# An antibody Fv against a SiaC family phosphoprotein domain

The target was a SiaC family regulatory phosphoprotein domain-containing protein from Betaproteobacteria, possibly a single domain of it.

Target sequence: MEKIDIAATARTPLLSFDPATGQFLLEGESYPEDTKKFYDTPLSHVYSFLEESVPSKAVFSFKLKYFNSSSAKVLMDLFLAIEESASRGNPFKIEWHYASDDDNMQELGEEFAEELDKAEFEMVAF

Starting Fv: VH: QVQLVQSGAEVKKPGSSVKVSCKVSGGSIKSLYINWVRQAPGQGLEWMGRIYSKTDSTNYAQKFQGRVTITADESTSTAYMELSSLRSEDTAVYYCARYAALEAYYIWGQGTMVTVSS VL: DIQMTQSPSSLSASVGDRVTITCQASQDIKDNLNWYQHKPGKAPNLLISDASTLQTGVPSRFSGSGSGTHFTFTISSLQPEDIATYYCQHYFFTPEWTFGQGTKLEIK

In silico complex, binder last:
């Protein structure tokens, strides 16, 4: 599978995915003018990775300073797909990074985590 | 489907208190923000406060500080808003509302009419 | 604290007219702004989220635009059922919700 590297813009996050190492990173701010146009192609590669039957370790890291409601839906859909793949025995981890003084981002991460059981969800203060 | 169901209309005398309930049903998660908003006749929507049900952490609008108490009971999935020392200008429709990350929407209760009259 | 200033406070227009309502935030709120329609006896109805995202089932005559501090809500062709009070709201990254004061829309 092909590596993905999308640089951040003012309204869109850095999106990095390396299927060979199982490393995913979403970092910055997410309020794209067209959420579907930004996310559909790169996430299709991630969804293909999640559907493979070969057990592998992967870490999906999220370092967001802001995201809008449409991005929240994209995140929740992705987290549920990771959870489903983890329930098939894949040892997947989600890392939710938040600034230690950002109570809202911390609470949003905790809300997302409540929906997951099989995927490991780690809150990472910085 | 998550739904918010509020208690029925109330008529109260000045100086008394009212406690409006907001039952959360159809949800799988109890870690929610429950907000309270009111609208008096001829007035706009006015945020009163909120509770984060996991920690019982509350924030109140300054206008209502000292008169409003927002609580949650996780065992019954019900939030409450109590407004004390009622005045005629507290006559309003009171709404509860919440955000759920899974649905990426705010969900509103149907509203509770509270009438304060002598 | 973020303040939302909505204009105008009331508006009267004919069926078929284009209606424009504005909302100004006291500081940069990105696109974190909702538009609500509120009719007496009903809960507020979310029309537009994220400044410009039309909610499912909402007619295409409703639209929103803007980011940062200046936001616009438009009804392209006013219909009789659009009689309501309209509110902008900042909400997502704050423990406190902030509403504009509302715009009461009436049909001539």
């Amino acid at each position: 599978m092909e590596k993905i590297d999308i640089a951040a813009t003012a309204r869109t996050p850095l999106l990095s995915f390396d299927p060979a190492t199982g490393q995913f990173l979403l970092e910055g701010e997410s309020y794209p003018e067209d959420t579907k146009k930004f996310y559909d192609t790169p996430l299709s590669h991630v969804y293909s990775f999640l559907e493979e039957s070969v057990p592998s370790k992967a870490v999906f890291s999220f370092k967001l300073k802001y995201f809008n409601s449409s991005s929240a839906k994209v995140l929740m859909d992705l987290f549920l797909a990771i959870e489903e793949s983890a329930s098939r025995g894949n040892p997947f981890k989600i890392e939710w990074h938040y600034a230690s003084d950002d109570d809202n981002m911390q609470e949003l991460g905790e809300e997302f985590a409540e929906e997951l059981d099989k995927a490991e969800f780690e809150m990472v203060a910085f | 489907q998550v739904q918010l169901v509020q208690s029925g209309a109330e008529v109260k005398k000045p100086g008394s208190s009212v406690k409006v309930s907001c039952k959360v049903s159809g949800g799988s998660i109890k870690s929610l923000y429950i907000n309270w908003v009111r609208q008096a006749p001829g007035q706009g929507l006015e945020w009163m406060g909120r509770i984060y049900s996991k920690t019982d952490s509350t924030n109140y609008a300054q206008k209502f500080q000292g008169r409003v108490t927002i609580t949650a009971d996780e065992s019954t999935s019900t939030a409450y808003m109590e407004l004390s020392s009622l005045r005629s200008e507290d006559t309003a429709v009171y709404y509860c509302a919440r955000y759920a990350a899974l649905e990426a929407y705010y969900i509103w209760g149907q509203g509770t009419m509270v009438t304060v009259s002598s | 604290d973020i303040q939302m200033t909505q204009s105008p406070s009331s508006l009267s227009a004919s069926v078929g007219d284009r209606v424009t309502i504005t909302c100004q935030a006291s500081q940069d709120i990105k696109d974190n702004l909702n538009w609500y329609q509120h009719k007496p006896g009903k809960a507020p109805n979310l029309l537009i989220s994220d400044a410009s995202t039309l909610q499912t089932g909402v007619p295409s005559r409703f639209s929103g635009s803007g980011s940062g501090t200046h936001f616009t809500f438009t009804i392209s062709s006013l219909q009789p059922e659009d009689i309501a009070t309209y509110y902008c709201q900042h909400y997502f990254f704050t423990p406190e919700w902030t509403f504009g004061q509302g715009t009461k829309l009436e049909i001539k």

The site included a glutamate-rich helical stretch from Asp103 to Glu115, helical residues between Ser69 and Met76, and loops bearing Arg11, Glu29, Tyr31 and Lys65 to Asn68. Every structure and outcome here came from prediction, not from experiment. Binder residues are marked VH or VL and numbered sequentially along each chain; unmarked residues belong to the target.

## The VL loops and CDR-H3

The first mutant changed VH alanine 104 to lysine, VL lysine 30 to methionine, VL aspartate 31 to glutamate and VL phenylalanine 92 to lysine. VH Ala104 had grazed Ser69, and VL Phe92 had rested on Tyr66 and Phe67. VL Lys30 and VL Asp31 had formed salt bridges with Glu29 and Arg11 respectively, the aspartate also hydrogen bonding to Tyr66 and Asn68. The mutant scored far below the starting design, which remained the running best. No reliable pose emerged, so the loss could not be traced to one edit.

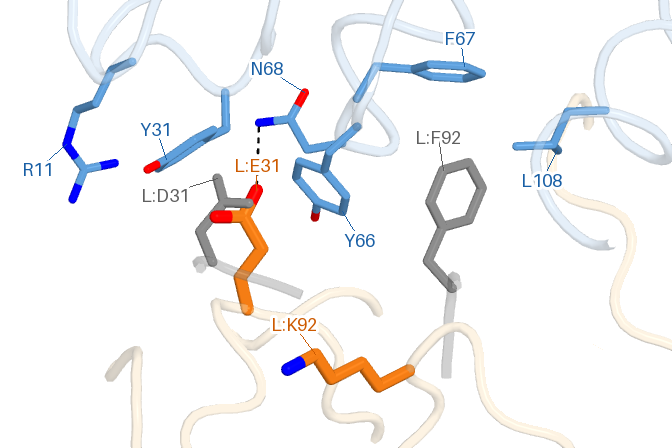
VL aspartate 31 to glutamate and VL phenylalanine 92 to lysine near Arg11, Tyr66 and Phe67, with old side chains gray, new ones orange and target residues blue. The close-ups each come from a single predicted structure, whose polar contacts are dashed; a bond that most other predictions lack is treated as absent in the text.

Next came VL aspartate 31 to threonine with VL phenylalanine 93 to leucine. The aspartate had linked Arg11, Tyr66 and Asn68, while the phenylalanine had lain against Tyr66 and Met105 and bonded to Asn104 through the backbone. The predicted loss was large. Threonine only brushed Tyr31 and Tyr66, and leucine only Asn104. An extra VL Asn32 hydrogen bond to Tyr66 apparently could not make up for the missing charge and ring.

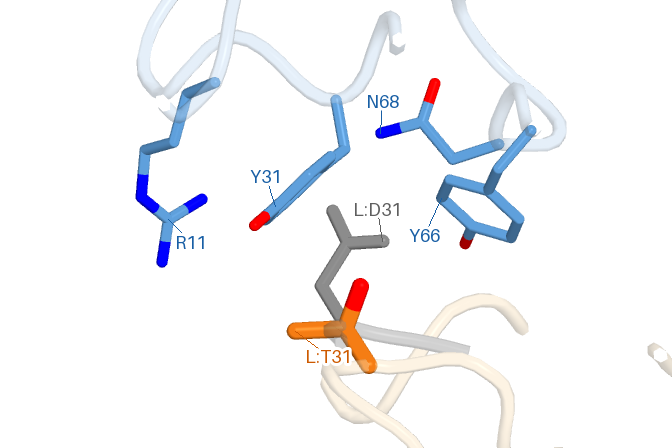
VL aspartate 31 to threonine beside Arg11, Tyr31, Tyr66 and Asn68.

In CDR-H3, VH alanine 101 went to aspartate and VH leucine 102 to lysine. The alanine had sat against Glu111 and Phe112, the leucine against Met76 and Glu115. The modelled interface deteriorated sharply, and the Fv could not be placed with confidence. Charges may have been costly against the greasy methionine and phenylalanine, and aspartate could also have repelled Glu111.

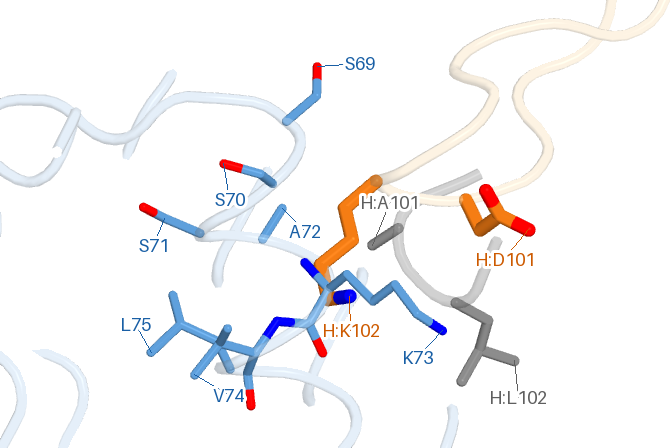
VH alanine 101 to aspartate and VH leucine 102 to lysine, laid onto the earlier pose near Ser69 to Leu75.

Another mutant paired VH alanine 104 to lysine, at the light contact with Ser69, with VL aspartate 31 to valine, at the salt bridge to Arg11. It scored far below the running best and gave no dependable pose. Valine's side chain cannot form polar bonds, and lysine may have been too bulky for the alanine's space.

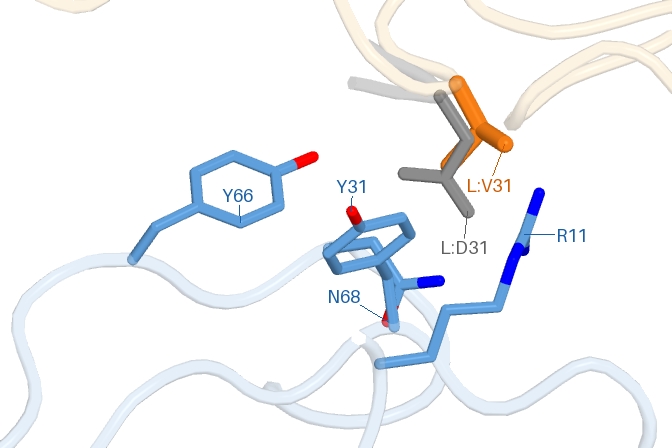
VL aspartate 31 to valine beside Arg11, Tyr31, Tyr66 and Asn68.

## The VH contacts and the Tyr66 loop

VH isoleucine 29 to valine was combined with VH tyrosine 99 to serine. The isoleucine had made no lasting target contact, and the tyrosine had only skimmed Ala72, Leu108 and Glu111. The modelled interaction was essentially unchanged, and the starting design stayed the running best. Neither new residue held a contact, suggesting that the originals had contributed little.

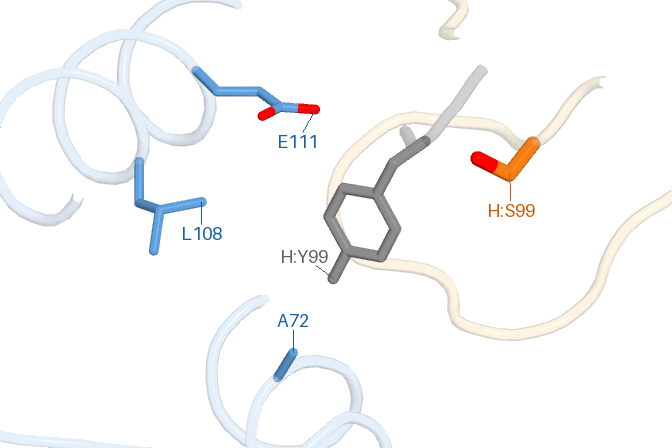
VH tyrosine 99 to serine near Ala72, Leu108 and Glu111.

VH serine 31 to tryptophan and VL aspartate 31 to phenylalanine replaced a faint contact with Glu111 and Glu114 and the polar links to Arg11, Tyr66 and Asn68. The pair was predicted to weaken binding greatly. The pose was uncertain, leaving crowding by the rings and loss of the aspartate's bonds as possible causes.

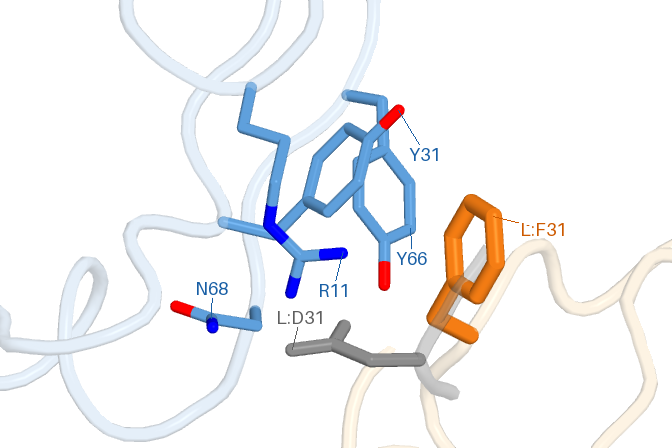
VL aspartate 31 to phenylalanine beside Arg11, Tyr31, Tyr66 and Asn68.

The following mutant carried VH arginine 50 to lysine and VL phenylalanine 92 to aspartate. The arginine had lightly touched Glu107, and the ring had leaned on Tyr66 and Phe67. The modelled interaction got weaker. Lysine merely grazed Asn104 and aspartate Tyr66, while VL Asp50 lost a hydrogen bond to Ser69. A small charged group was probably a poor substitute against the target's aromatic rings.

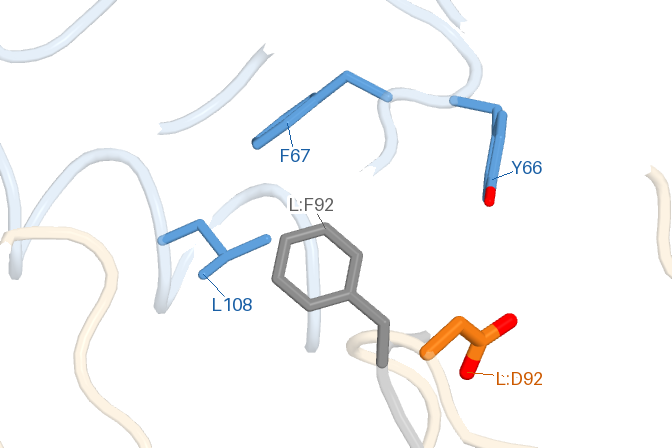
VL phenylalanine 92 to aspartate near Tyr66, Phe67 and Leu108.

VH serine 31 to glutamate, VH tyrosine 33 to threonine, VH leucine 102 to glutamate and VL isoleucine 29 to valine were made together. The serine had brushed Glu111 and Glu114, the tyrosine had hydrogen bonded to Glu107, the leucine had met Met76 and Glu115, and the isoleucine had grazed Tyr66. The result was a predicted loss. VH Glu31 ended up near Glu114 and VH Glu102 near Glu115, where repulsion was likely. Threonine lost the bond to Glu107, while valine behaved like isoleucine.

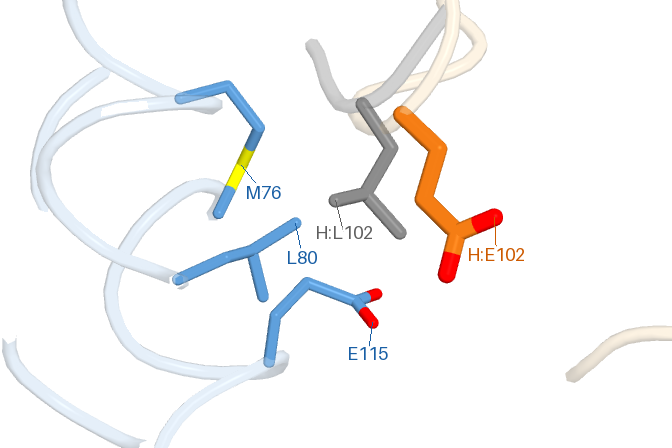
VH leucine 102 to glutamate near Met76, Leu80 and Glu115.

VH serine 31 to asparagine, at the edge of Glu111 and Glu114, then accompanied VL aspartate 31 to threonine, opposite Arg11, Tyr66 and Asn68. The modelled interaction became much weaker, with no trustworthy pose. The threonine had featured in an earlier large loss, which made it the likelier cause, although it was never tested alone.

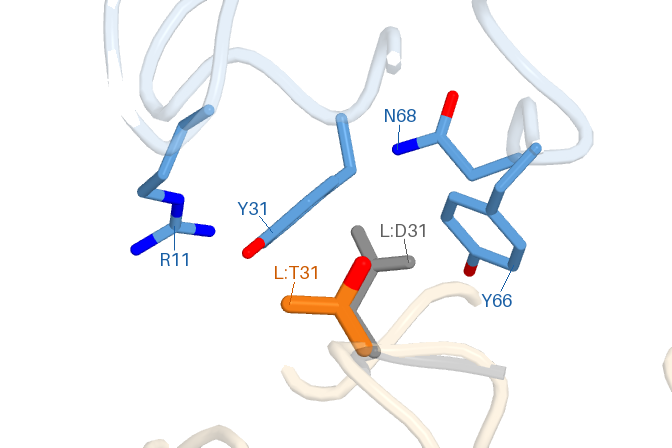
VL aspartate 31 to threonine near Arg11, Tyr31, Tyr66 and Asn68.

## The VL contacts from Tyr66 to Ser70

VH tyrosine 99 to leucine was joined by VL aspartate 50 to glutamate. The tyrosine's contacts had been faint, whereas the aspartate had nestled against Asn68 and hydrogen bonded to Ser69 and the backbones of Ser69 and Ser70. This mutant scored below the running best. Leucine held no contact, and glutamate kept the Ser69 bonds but lost Ser70 as the pose moved. Since serine had been tolerated at VH 99, the longer acid may have been the poorer fit.

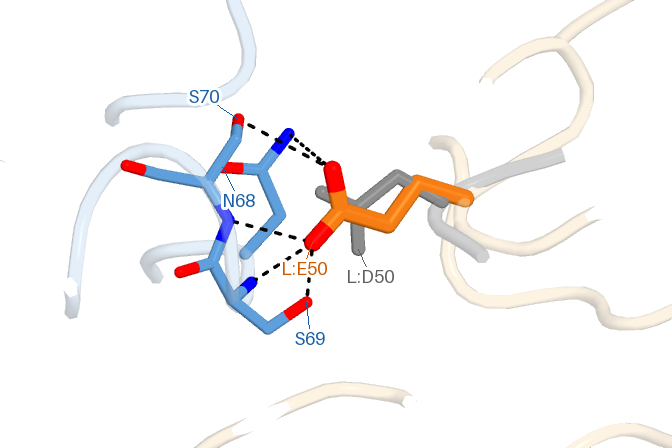
VL aspartate 50 to glutamate beside Asn68, Ser69 and Ser70.

VL aspartate 31 to valine, at the Arg11 salt bridge, was next paired with VL phenylalanine 92 to leucine, at the contact with Tyr66 and Phe67. The modelled interface deteriorated. In a shifted pose, valine lay against Tyr31 and Asn68 with a backbone bond to Tyr66, but the salt bridge was gone and leucine held no contact. VL Asn32 and VL Phe93 gained contacts, apparently too weak to compensate.

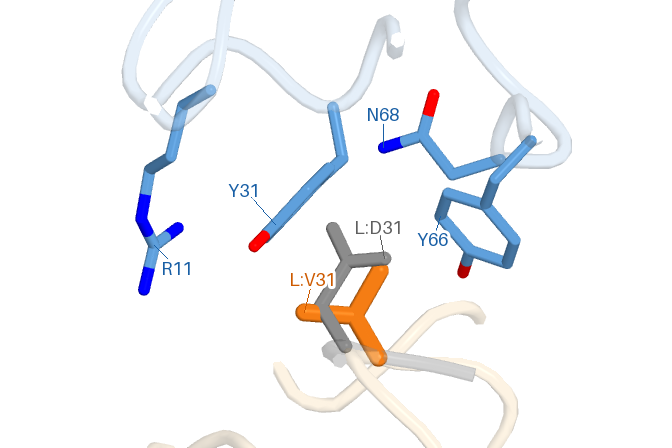
VL aspartate 31 to valine near Arg11, Tyr31, Tyr66 and Asn68.

## CDR-H2 and the neighbouring loops

VH threonine 55 to arginine was tried with VH leucine 102 to isoleucine. The threonine had made no stable contact, and the leucine had lain against Met76 and Glu115. This brought a predicted gain, and the mutant became the running best. Arginine formed a salt bridge with Glu110, while isoleucine kept Glu115 and exchanged the Met76 contact for a backbone bond to Lys73. The added charge pairing was a plausible cause, though the edits were not separated.

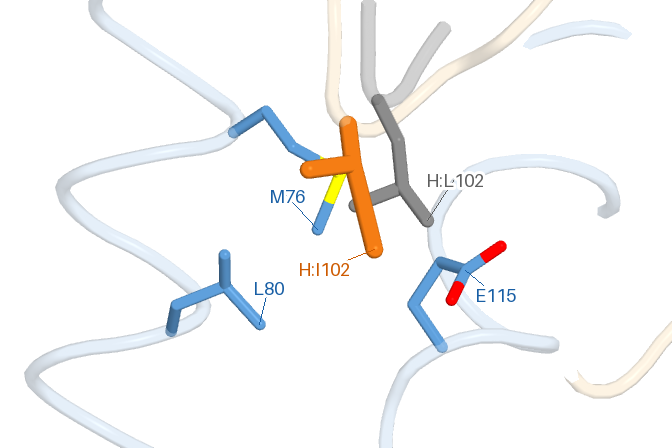
VH leucine 102 to isoleucine near Met76, Leu80 and Glu115.

On that background came VH lysine 30 to arginine, VH isoleucine 102 to leucine, VL tyrosine 91 to tryptophan and VL threonine 94 to serine. The lysine had grazed Glu114, the isoleucine had met Lys73 and Glu115, the tyrosine had hydrogen bonded to Ser69, and the threonine had brushed Asn104. The modelled interaction got stronger, and all four edits were carried forward.

VH Arg30 held no contact, but the restored leucine fitted against Met76, Glu111, Phe112 and Glu115. Tryptophan covered Asn104 and Leu108, and both it and serine made backbone hydrogen bonds with Asn104. VH Arg50 traded a salt bridge with Glu107 for a bond to Asn104, and VL Asp50 lost its Ser70 bond. Fuller packing and the network around Asn104 probably outweighed those losses.

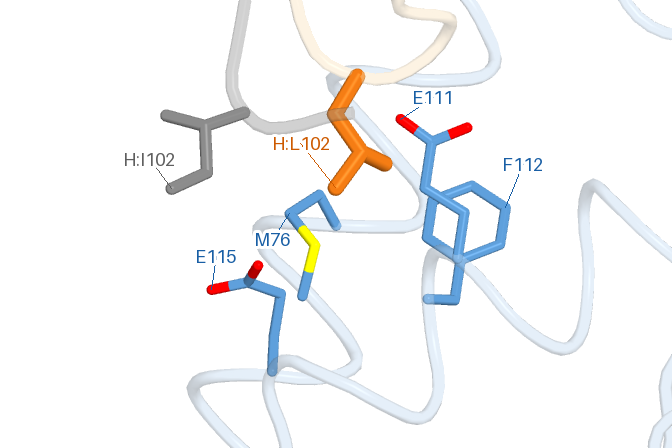
VH isoleucine 102 to leucine near Met76, Glu111, Phe112 and Glu115, with the old binder laid onto the new pose.

A further mutant changed VH arginine 50 to asparagine, VH tyrosine 52 to valine, VL lysine 30 to leucine and VL aspartate 50 to phenylalanine. The old residues had bonded to Asn104, Glu110, Glu29 and Ser69, respectively. It scored far below the running best and had no credible pose. Stripping polar bonds from both chains at once was the likely reason.

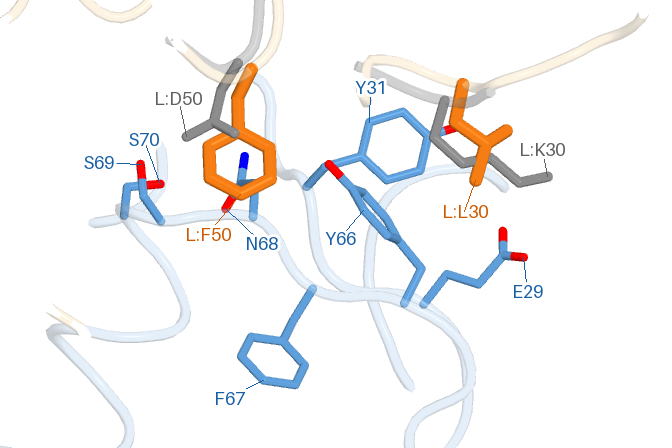
VL aspartate 50 to phenylalanine and VL lysine 30 to leucine, laid onto the earlier pose near Glu29, Tyr31 and Tyr66 to Ser70.

## The whole interface

The best design overall differed from the start by VH Arg30, VH Arg55, VL Trp91 and VL Ser94. It scored far above the start, with a confidently predicted interface.

Final Fv: VH: QVQLVQSGAEVKKPGSSVKVSCKVSGGSIRSLYINWVRQAPGQGLEWMGRIYSKRDSTNYAQKFQGRVTITADESTSTAYMELSSLRSEDTAVYYCARYAALEAYYIWGQGTMVTVSS VL: DIQMTQSPSSLSASVGDRVTITCQASQDIKDNLNWYQHKPGKAPNLLISDASTLQTGVPSRFSGSGSGTHFTFTISSLQPEDIATYYCQHWFFSPEWTFGQGTKLEIK

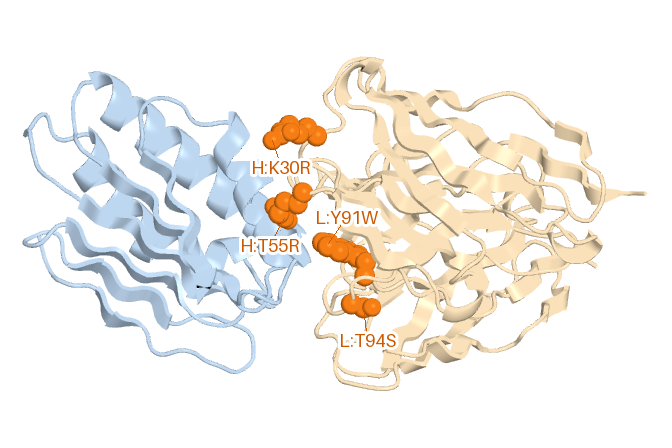
The final complex, with the target pale blue, the binder pale orange and side chains that differ from the start as orange spheres.

Although no edit was tested alone, the predictions favored positive and hydrogen-bonding groups along the acidic helix: VH Lys54, VH Arg55 and VH Tyr52 at Glu110, with VH Tyr33 against Glu107. They favored hydrophobic VH Leu102 by Met76 and Phe112, and aromatics at VL 91 to 93 over Tyr66, Met105 and Leu108. Asn104 drew bonds from VH Arg50 and the CDR-L3 backbone.

On the loop side, they favored VL Lys30 facing Glu29 and short acids at VL 31, for Tyr66 and Asn68, and VL 50, for Ser69. Every mutant that replaced either aspartate brought a predicted loss. The predictions also argued against adding acids beside Glu114 and Glu115, putting charges at VH 101, 102 or 104, and giving up the rings at VL 92 and 93.